The target was a two-component transcriptional regulator of the winged helix family, from the Parcubacteria group.

Target sequence, possibly a single domain: MKQHTVALIEDDRSLSDILAAELKKAGLVAHQGFNGEEGLKLIESHKPDLILLDITMPKMDGIAMLRELRKREDGKRQTPVFVLTNLDDFGKIAEATELGALGYLQKSEWHLDDVIKKVKETLGISS

Starting minibinder: MSKKEIFAKISAFFEHQFEMIVKKVKGTFTEEDRKEYKKRFKEFKKLMKEIGAKVDHQYGLFD

The predicted pose of the binder on its target:
């Protein structure tokens, strides 16, 4: 059975560990990056099937990472990106959308099942 | 337009976009779906412009 790889870019270590654990429970491989630069390195190294990217990271680090990724992917297939946010920064939402984010997922703990479901549906995984 | 109304419209757009992604993955995405998505994306672009943001393109997903 092919095992899908997800890159998780989130600077909150506790939240990142929780999300990674839920991804692993769902049968996915999770690679954790804790800033934009780590994110770019792991994406290059592992070529993930999907990226979960926190745009609430300080100093526009998530947006900067996504901009650089799309620049590297110019003329190629864009890696699917879902953005983690609280849906309260319209400027960042607009910028991520311009950079080809597929959708937005709320960061609250009560939405973790929804995050996993959307990841699996995007990857075409029936459960 | 209130912040609450803007948030609701943004959320509705992305929920519809997710439905279209699922259809693409399943192979059930139709030309009618493409027309509806293009209409909704145009409305979303207008909304973003009204709140001072700019979204010109969403390439590769729903050409």
């Amino acid at each position: 059975m092919k095992q899908h790889t997800v890159a998780l870019i989130e600077d909150d270590r506790s939240l990142s560990d929780i999300l990674a654990a839920e991804l692993k429970k769902a049968g996915l491989v999770a690679h954790q990056g804790f800033n934009g630069e780590e994110g770019l390195k792991l994406i290059e190294s592992h070529k993930p099937d999907l990226i979960l990217l926190d745009i609430t990271m300080p100093k526009m680090d998530g947006i900067a990472m996504l901009r650089e990724l799309r620049k590297r992917e110019d003329g190629k297939r864009q890696t699917p990106v879902f953005v983690l946010t609280n849906l309260d920064d319209f400027g960042k939402i607009a910028e991520a959308t311009e950079l080809g984010a597929l959708g937005y997922l709320q960061k609250s703990e009560w939405h973790l099942d929804d995050v996993i479901k959307k990841v699996k549906e995007t990857l075409g995984i029936s459960s | 337009m209130s912040k609450k109304e803007i948030f609701a419209k943004i959320s509705a757009f992305f929920e519809h976009q997710f439905e279209m992604i699922v259809k693409k993955v399943k192979g059930t995405f139709t030309e009618e779906d493409r027309k509806e998505y293009k209409k909704r994306f145009k409305e979303f672009k207008k909304l973003m412009k009204e709140i001072g943001a700019k979204v010109d393109h969403q390439y590769g997903l729903f050409d």

All structures and binding effects described here were computed, and none has been tested experimentally.

The first candidate carried I6V/Q17W in the binder's first helix. Neither original residue had assignable contacts, because the starting design could not be placed reliably on the target. The pair was predicted to weaken binding. Placement remained uncertain, leaving no structural explanation.

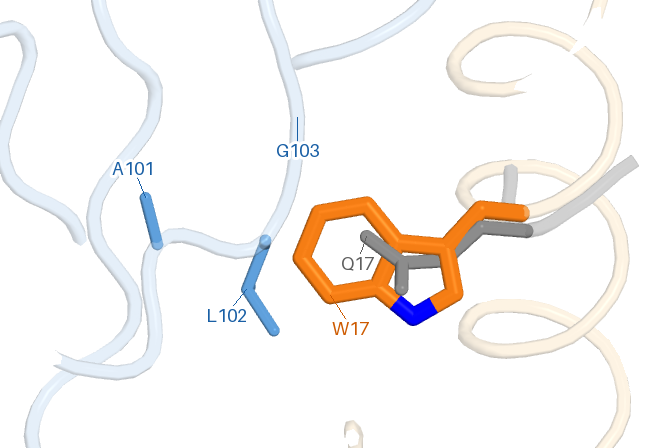
Q17W near target A101, L102 and G103, with the old side chain gray, the new one orange and target residues blue. Throughout, dashed lines are the polar contacts of just the one model drawn; the text follows the consensus of the predictions, so the two can differ.

F18K/V22D replaced two hydrophobic residues of the same helix, also without known partners. By the model, this candidate was less likely to bind than the starting design. It too lacked a dependable pose, although the added charges may have spoiled a nonpolar face.

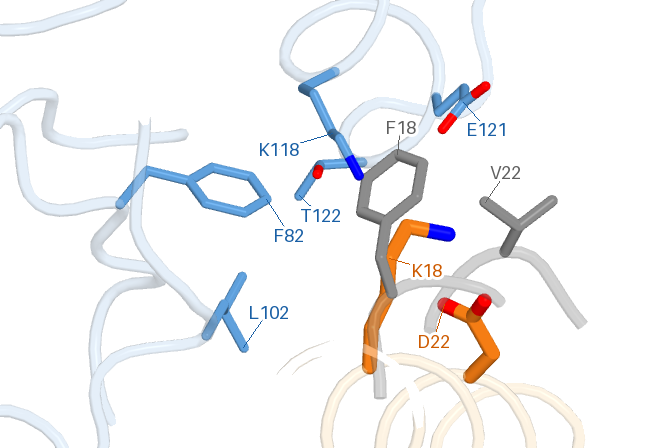
F18K/V22D with target F82, L102, K118, E121 and T122.

A53H altered a binder loop residue whose contacts were likewise undefined. It was predicted to strengthen binding and became the best design so far. A defined complex emerged, with H53 against target F90, G91 and A94. The ring probably covered a shallow helical surface that alanine was too short to reach.

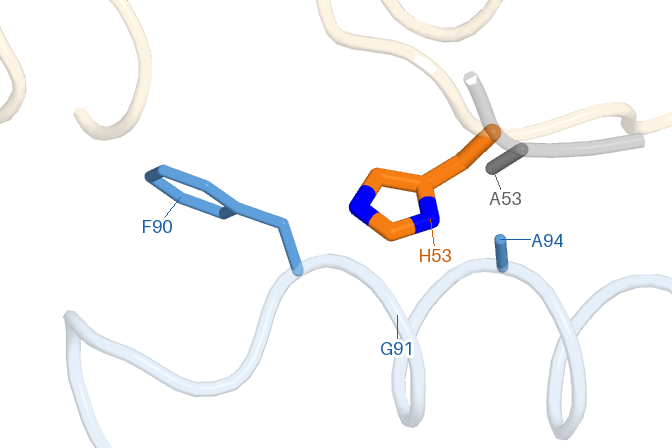
A53H with target F90, G91 and A94.

Next came F7Q/D56N. Binder F7 had rested on target L87, F90 and Q106, while D56 hydrogen-bonded through its backbone to target E98. The model rated the candidate more likely to bind, and both substitutions were kept. Q7 still lay against L87 and F90 and added a hydrogen bond to the L87 backbone, and N56 preserved the bond to E98. The new hydrogen bond or the removal of a negative charge near E98 could account for the gain.

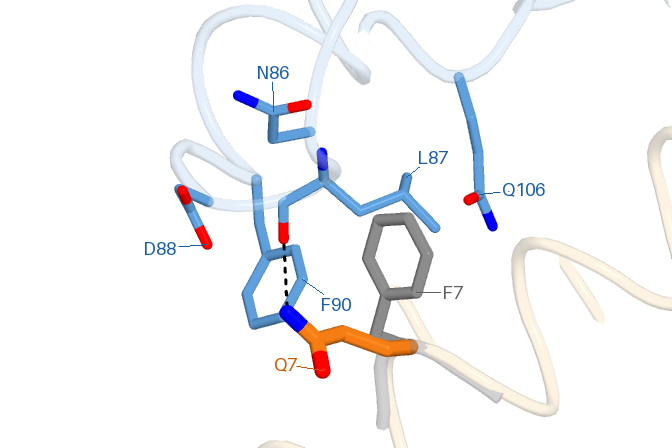
F7Q with target N86, L87, D88, F90 and Q106.

K3L/Q17N changed binder K3, which formed a salt bridge with target D88 and touched F90, and Q17, which hydrogen-bonded to the backbone of target L102. Predicted binding was essentially unchanged, and the pair was not adopted. L3 kept only the F90 contact, and the shorter N17 just grazed L102. Neither polar interaction appeared indispensable.

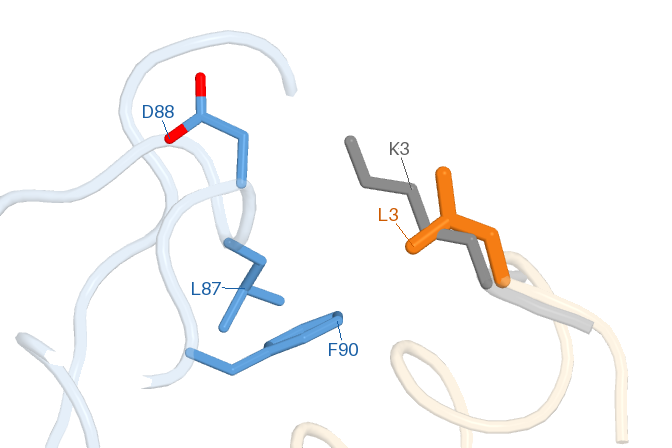
K3L with target L87, D88 and F90.

In F14M/F44L, binder F14 had been seated against target I93, G103 and Y104, whereas F44 in the second helix only brushed target T97. The candidate was predicted to weaken binding sharply and was discarded. No reliable pose remained. Loss of the broad F14 ring was a plausible cause, but F44 may also have supported the binder's fold.

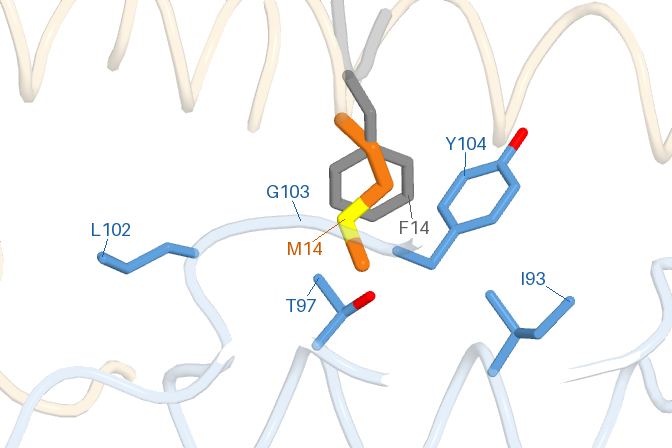
F14M with target I93, T97, L102, G103 and Y104.

H53G/Y59T involved two binder loop residues, H53 on target F90, G91 and A94, and Y59 on target L102. This candidate was much less likely to bind, by the model, and was dropped. Neither new residue held a consistent contact. Binder N56 leaned on target E98 but lost its hydrogen bond, while binder Q7 and V55 lost packing against target L87 and T97, respectively. Removing both rings, together with glycine's flexibility, probably loosened the loop.

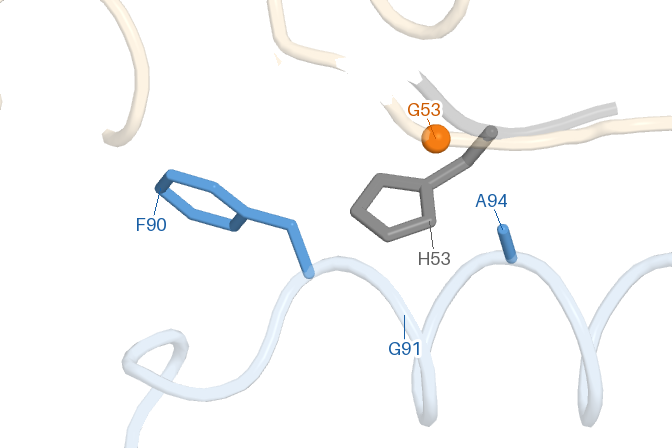
H53G with target F90, G91 and A94.

E15I/M48R replaced binder E15, the salt-bridge partner of target K118, and M48, which lay on target F90 and A94. A large loss of binding was predicted, and the pair was rejected. The complex was no longer well defined. Breaking the ion pair or bringing a charge onto a nonpolar patch could each have contributed.

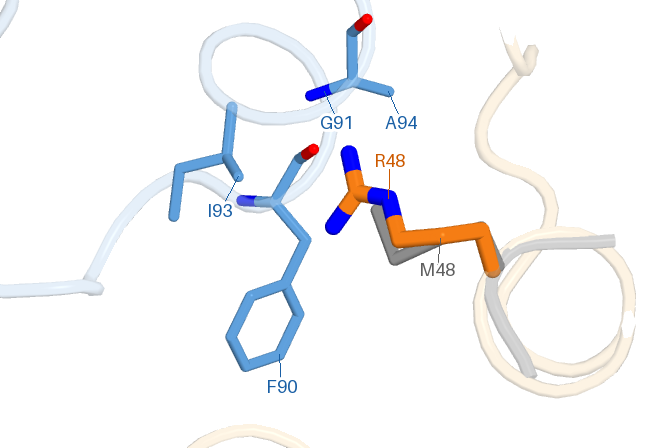
M48R laid onto the earlier design's pose, with target F90, G91, I93 and A94.

Before I10A/V55L, binder I10 contacted target F90, and V55 contacted target A94 and T97. The model judged the candidate far less likely to bind, so it was set aside. Its position on the target was unresolved. Alanine may have left a gap beside F90, or leucine's shape may have fitted the loop site poorly.

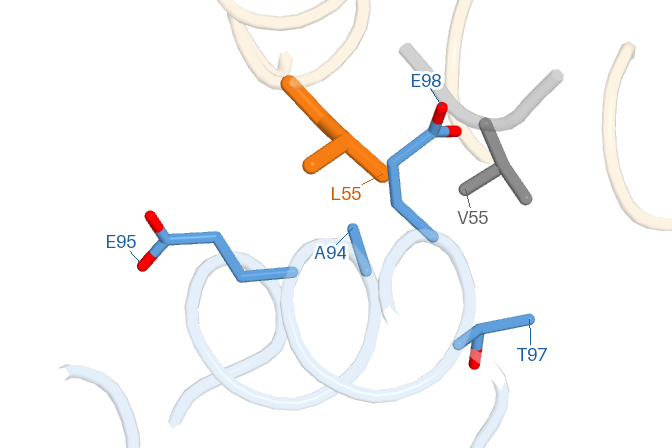
V55L laid onto the earlier design's pose, with target A94, E95, T97 and E98.

V55I changed only that valine beside target A94 and T97. The substitution was predicted to strengthen binding and was carried forward. I55 retained both contacts and reached target E98. Binder F41 also came onto T97, although H53 left A94. Isoleucine keeps valine's branching near the backbone, which probably let it fill more space without disturbing the loop.

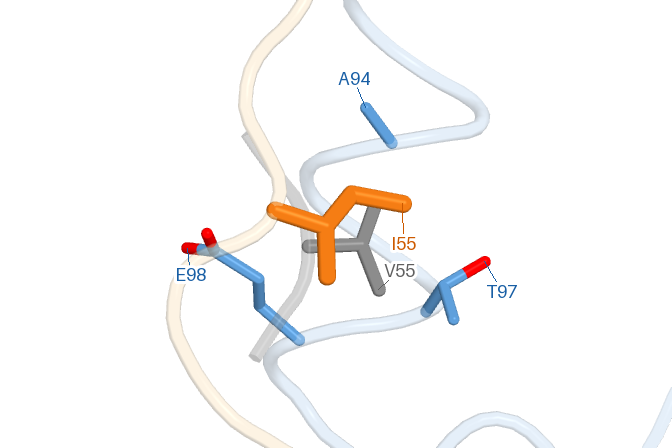
V55I with target A94, T97 and E98.

M48L/H57R paired a change at binder M48, on target F90 and A94, with one at H57, which had no persistent target partner. The candidate was more likely to bind, by the model, and became the best design so far. L48 touched only A94, while R57 hydrogen-bonded to target E98 through its own backbone and also bonded to the E98 backbone. Binder I10 gained target L87, and L61 gained target G100. Firmer anchoring of the loop was a likely reason, although the two substitutions were not separated.

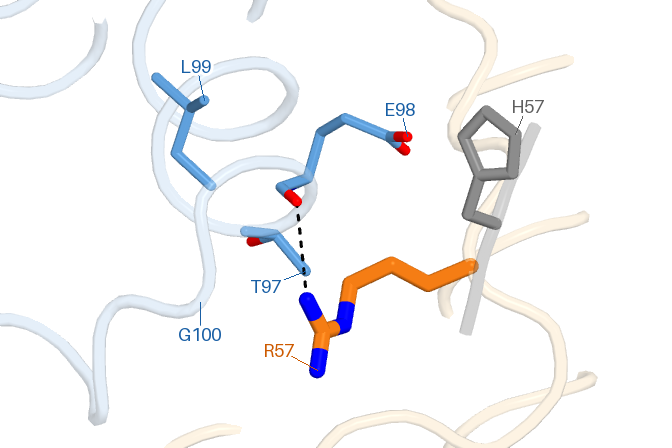
H57R with target T97, E98, L99 and G100.

V25T altered a binder residue in marginal contact with target E121, T122 and G124. It left predicted binding about the same and was not retained. T25 hydrogen-bonded to the T122 backbone, but at this edge of the interface the bond may merely have replaced one to water.

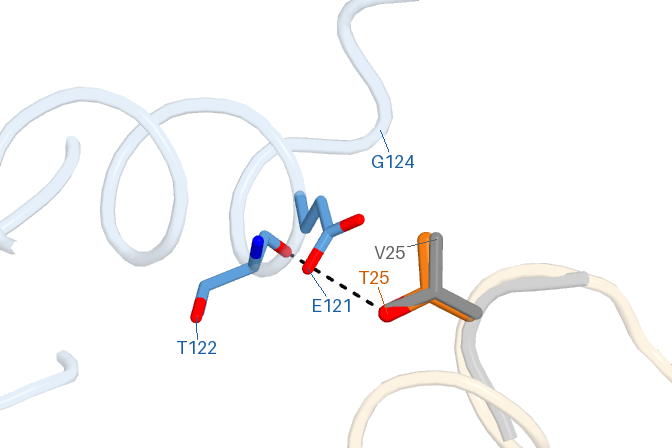
V25T with target E121, T122 and G124.

The next candidate was L48D/L61M. Binder L48 had covered target A94, and L61 had covered target G100 and L102. The pair was predicted to weaken binding greatly and was abandoned. No credible pose was obtained. Like the earlier arginine, aspartate put a charge at a position that seemed suited to nonpolar side chains, though L61M may have shared responsibility.

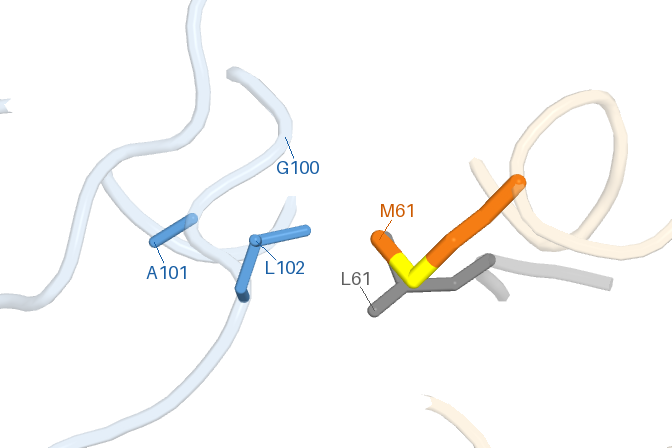
L61M with target G100, A101 and L102.

Q17H/F18L changed binder Q17, bonded to the target L102 backbone, and F18, which lay against target F82, K118 and E121. Binding became much less likely in the model, and neither substitution was kept. The binder could not be placed with confidence. Since asparagine had been tolerated at position 17, loss of the F18 ring was a reasonable suspect, but the bulkier H17 could also have interfered.

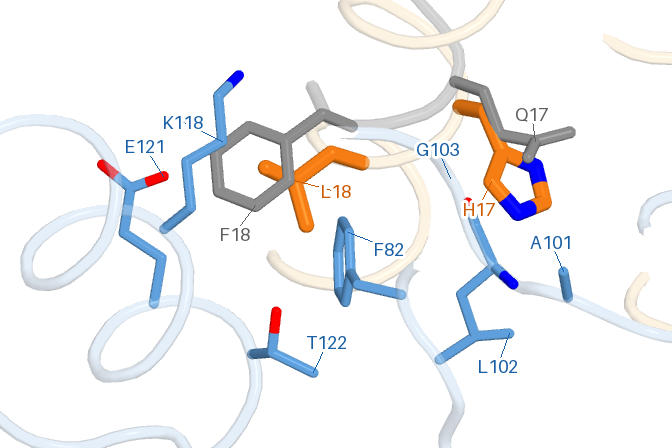
Q17H/F18L with target F82, A101, L102, G103, K118, E121 and T122.

F14Y added a hydroxyl to the binder ring resting on target I93, G103 and Y104. It was predicted to weaken binding, so phenylalanine stayed. Y14 preserved those contacts and hydrogen-bonded to target T97, and binder S11 gained packing against Y104. The contacts alone did not explain the decline, though burying the hydroxyl may have cost more than its bond returned.

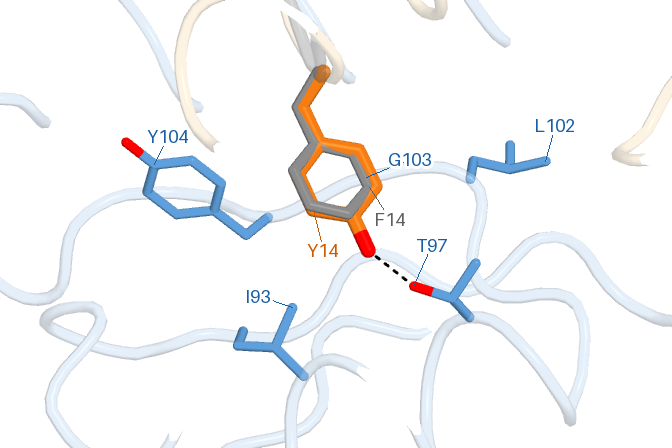
F14Y with target I93, T97, L102, G103 and Y104.

In Q7P/F41N, binder Q7 had touched target L87 and F90 and bonded to the L87 backbone, while F41 had met target T97. The model found this candidate far less likely to bind, and it went no further. It had no well-defined pose. Proline may have distorted the first helix, and asparagine may have deprived the second of hydrophobic support.

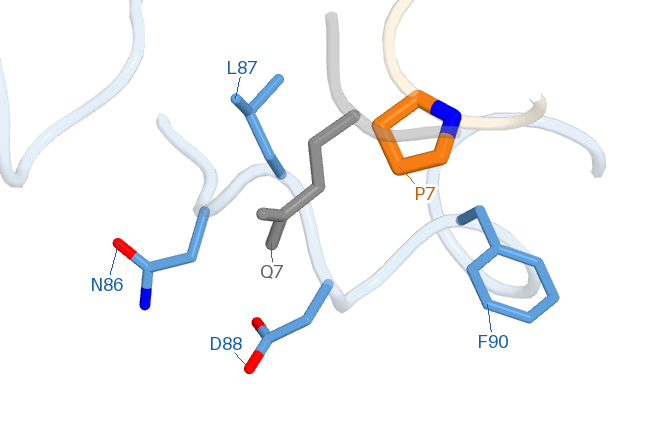
Q7P with target N86, L87, D88 and F90.

Q7E/N56Y replaced the same glutamine along with binder N56, whose backbone bonded to target E98. Predicted binding weakened severely, and the pair was discarded. The binding arrangement became uncertain. Glutamate cannot ordinarily donate a hydrogen bond and would bring negative charge near target D88, while tyrosine may have crowded the loop.

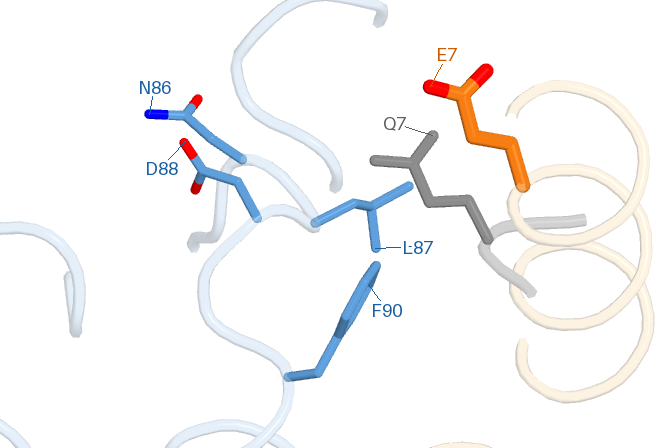
Q7E with target N86, L87, D88 and F90.

S11E/F18V altered binder S11, hydrogen-bonded to target Y104, and F18, on target F82, K118 and E121. This candidate was much less likely to bind, by the model, and was rejected. No trustworthy pose remained. Glutamate may have been too large for the serine's site, and valine too small to replace the ring.

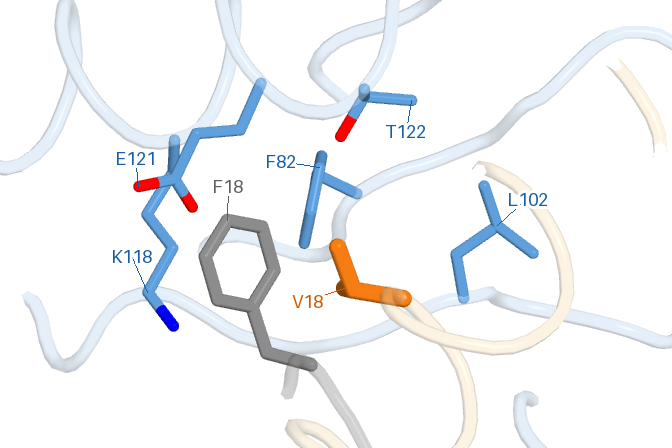
F18V with target F82, L102, K118, E121 and T122.

F18H changed that phenylalanine alone, again beside target F82, K118 and E121. No appreciable change in binding was predicted, and F18 was retained. H18 lost F82 but stayed against K118 and hydrogen-bonded to E121, while binder I21 gained target T122. A flat ring may therefore be what suits this position, although lysine, leucine and valine had each been tried only alongside another substitution.

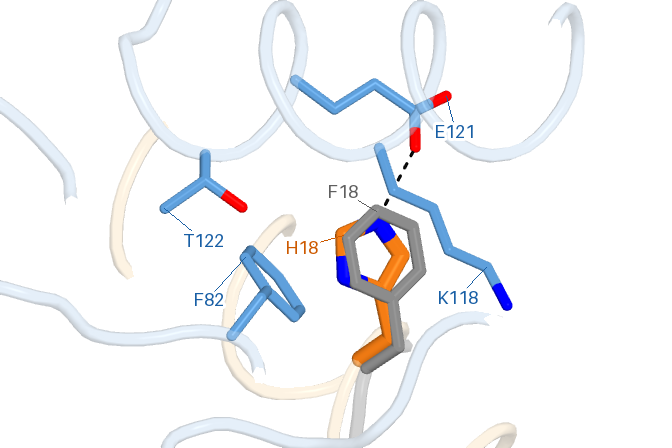
F18H with target F82, K118, E121 and T122.

The best design overall carried F7Q/M48L/A53H/V55I/D56N/H57R. It was predicted to bind far more strongly than the starting design, with a confidently modeled interface.

Final sequence: MSKKEIQAKISAFFEHQFEMIVKKVKGTFTEEDRKEYKKRFKEFKKLLKEIGHKINRQYGLFD

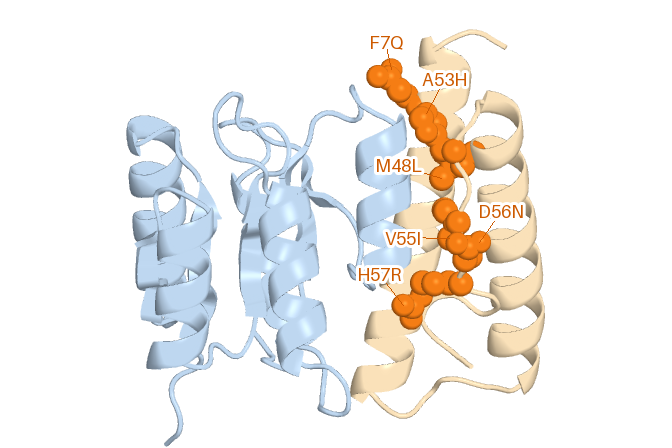
The whole final complex, with the target pale blue, the binder pale orange and side chains that differ from the start shown as orange spheres.

For this target, the predictions favored nonpolar coverage of the helix bearing F90, A94 and T97, supplied by binder I6, I10, F41, F44, L48, I51, H53 and I55. Single substitutions supported histidine over alanine at binder position 53 and isoleucine over valine at 55. On the neighboring target strands, the model preferred phenylalanine at binder position 14, against I93, G103 and Y104, and accepted phenylalanine or histidine at 18, beside K118 and E121. Binder I21 and L61 covered target L102.

The favored polar contacts included a neutral glutamine at binder position 7 bonding to the target L87 backbone, a small S11 bonding to target Y104, E15 paired with target K118, and N56 and R57 holding the loop at target E98. Evidence for these came from paired substitutions and was less certain. Polar contacts at binder positions 3, 17 and 25 appeared optional. The predictions argued against tyrosine at 14 and, more tentatively, against charge at 48, proline or glutamate at 7, and removing the rings at 14, 18 or 53.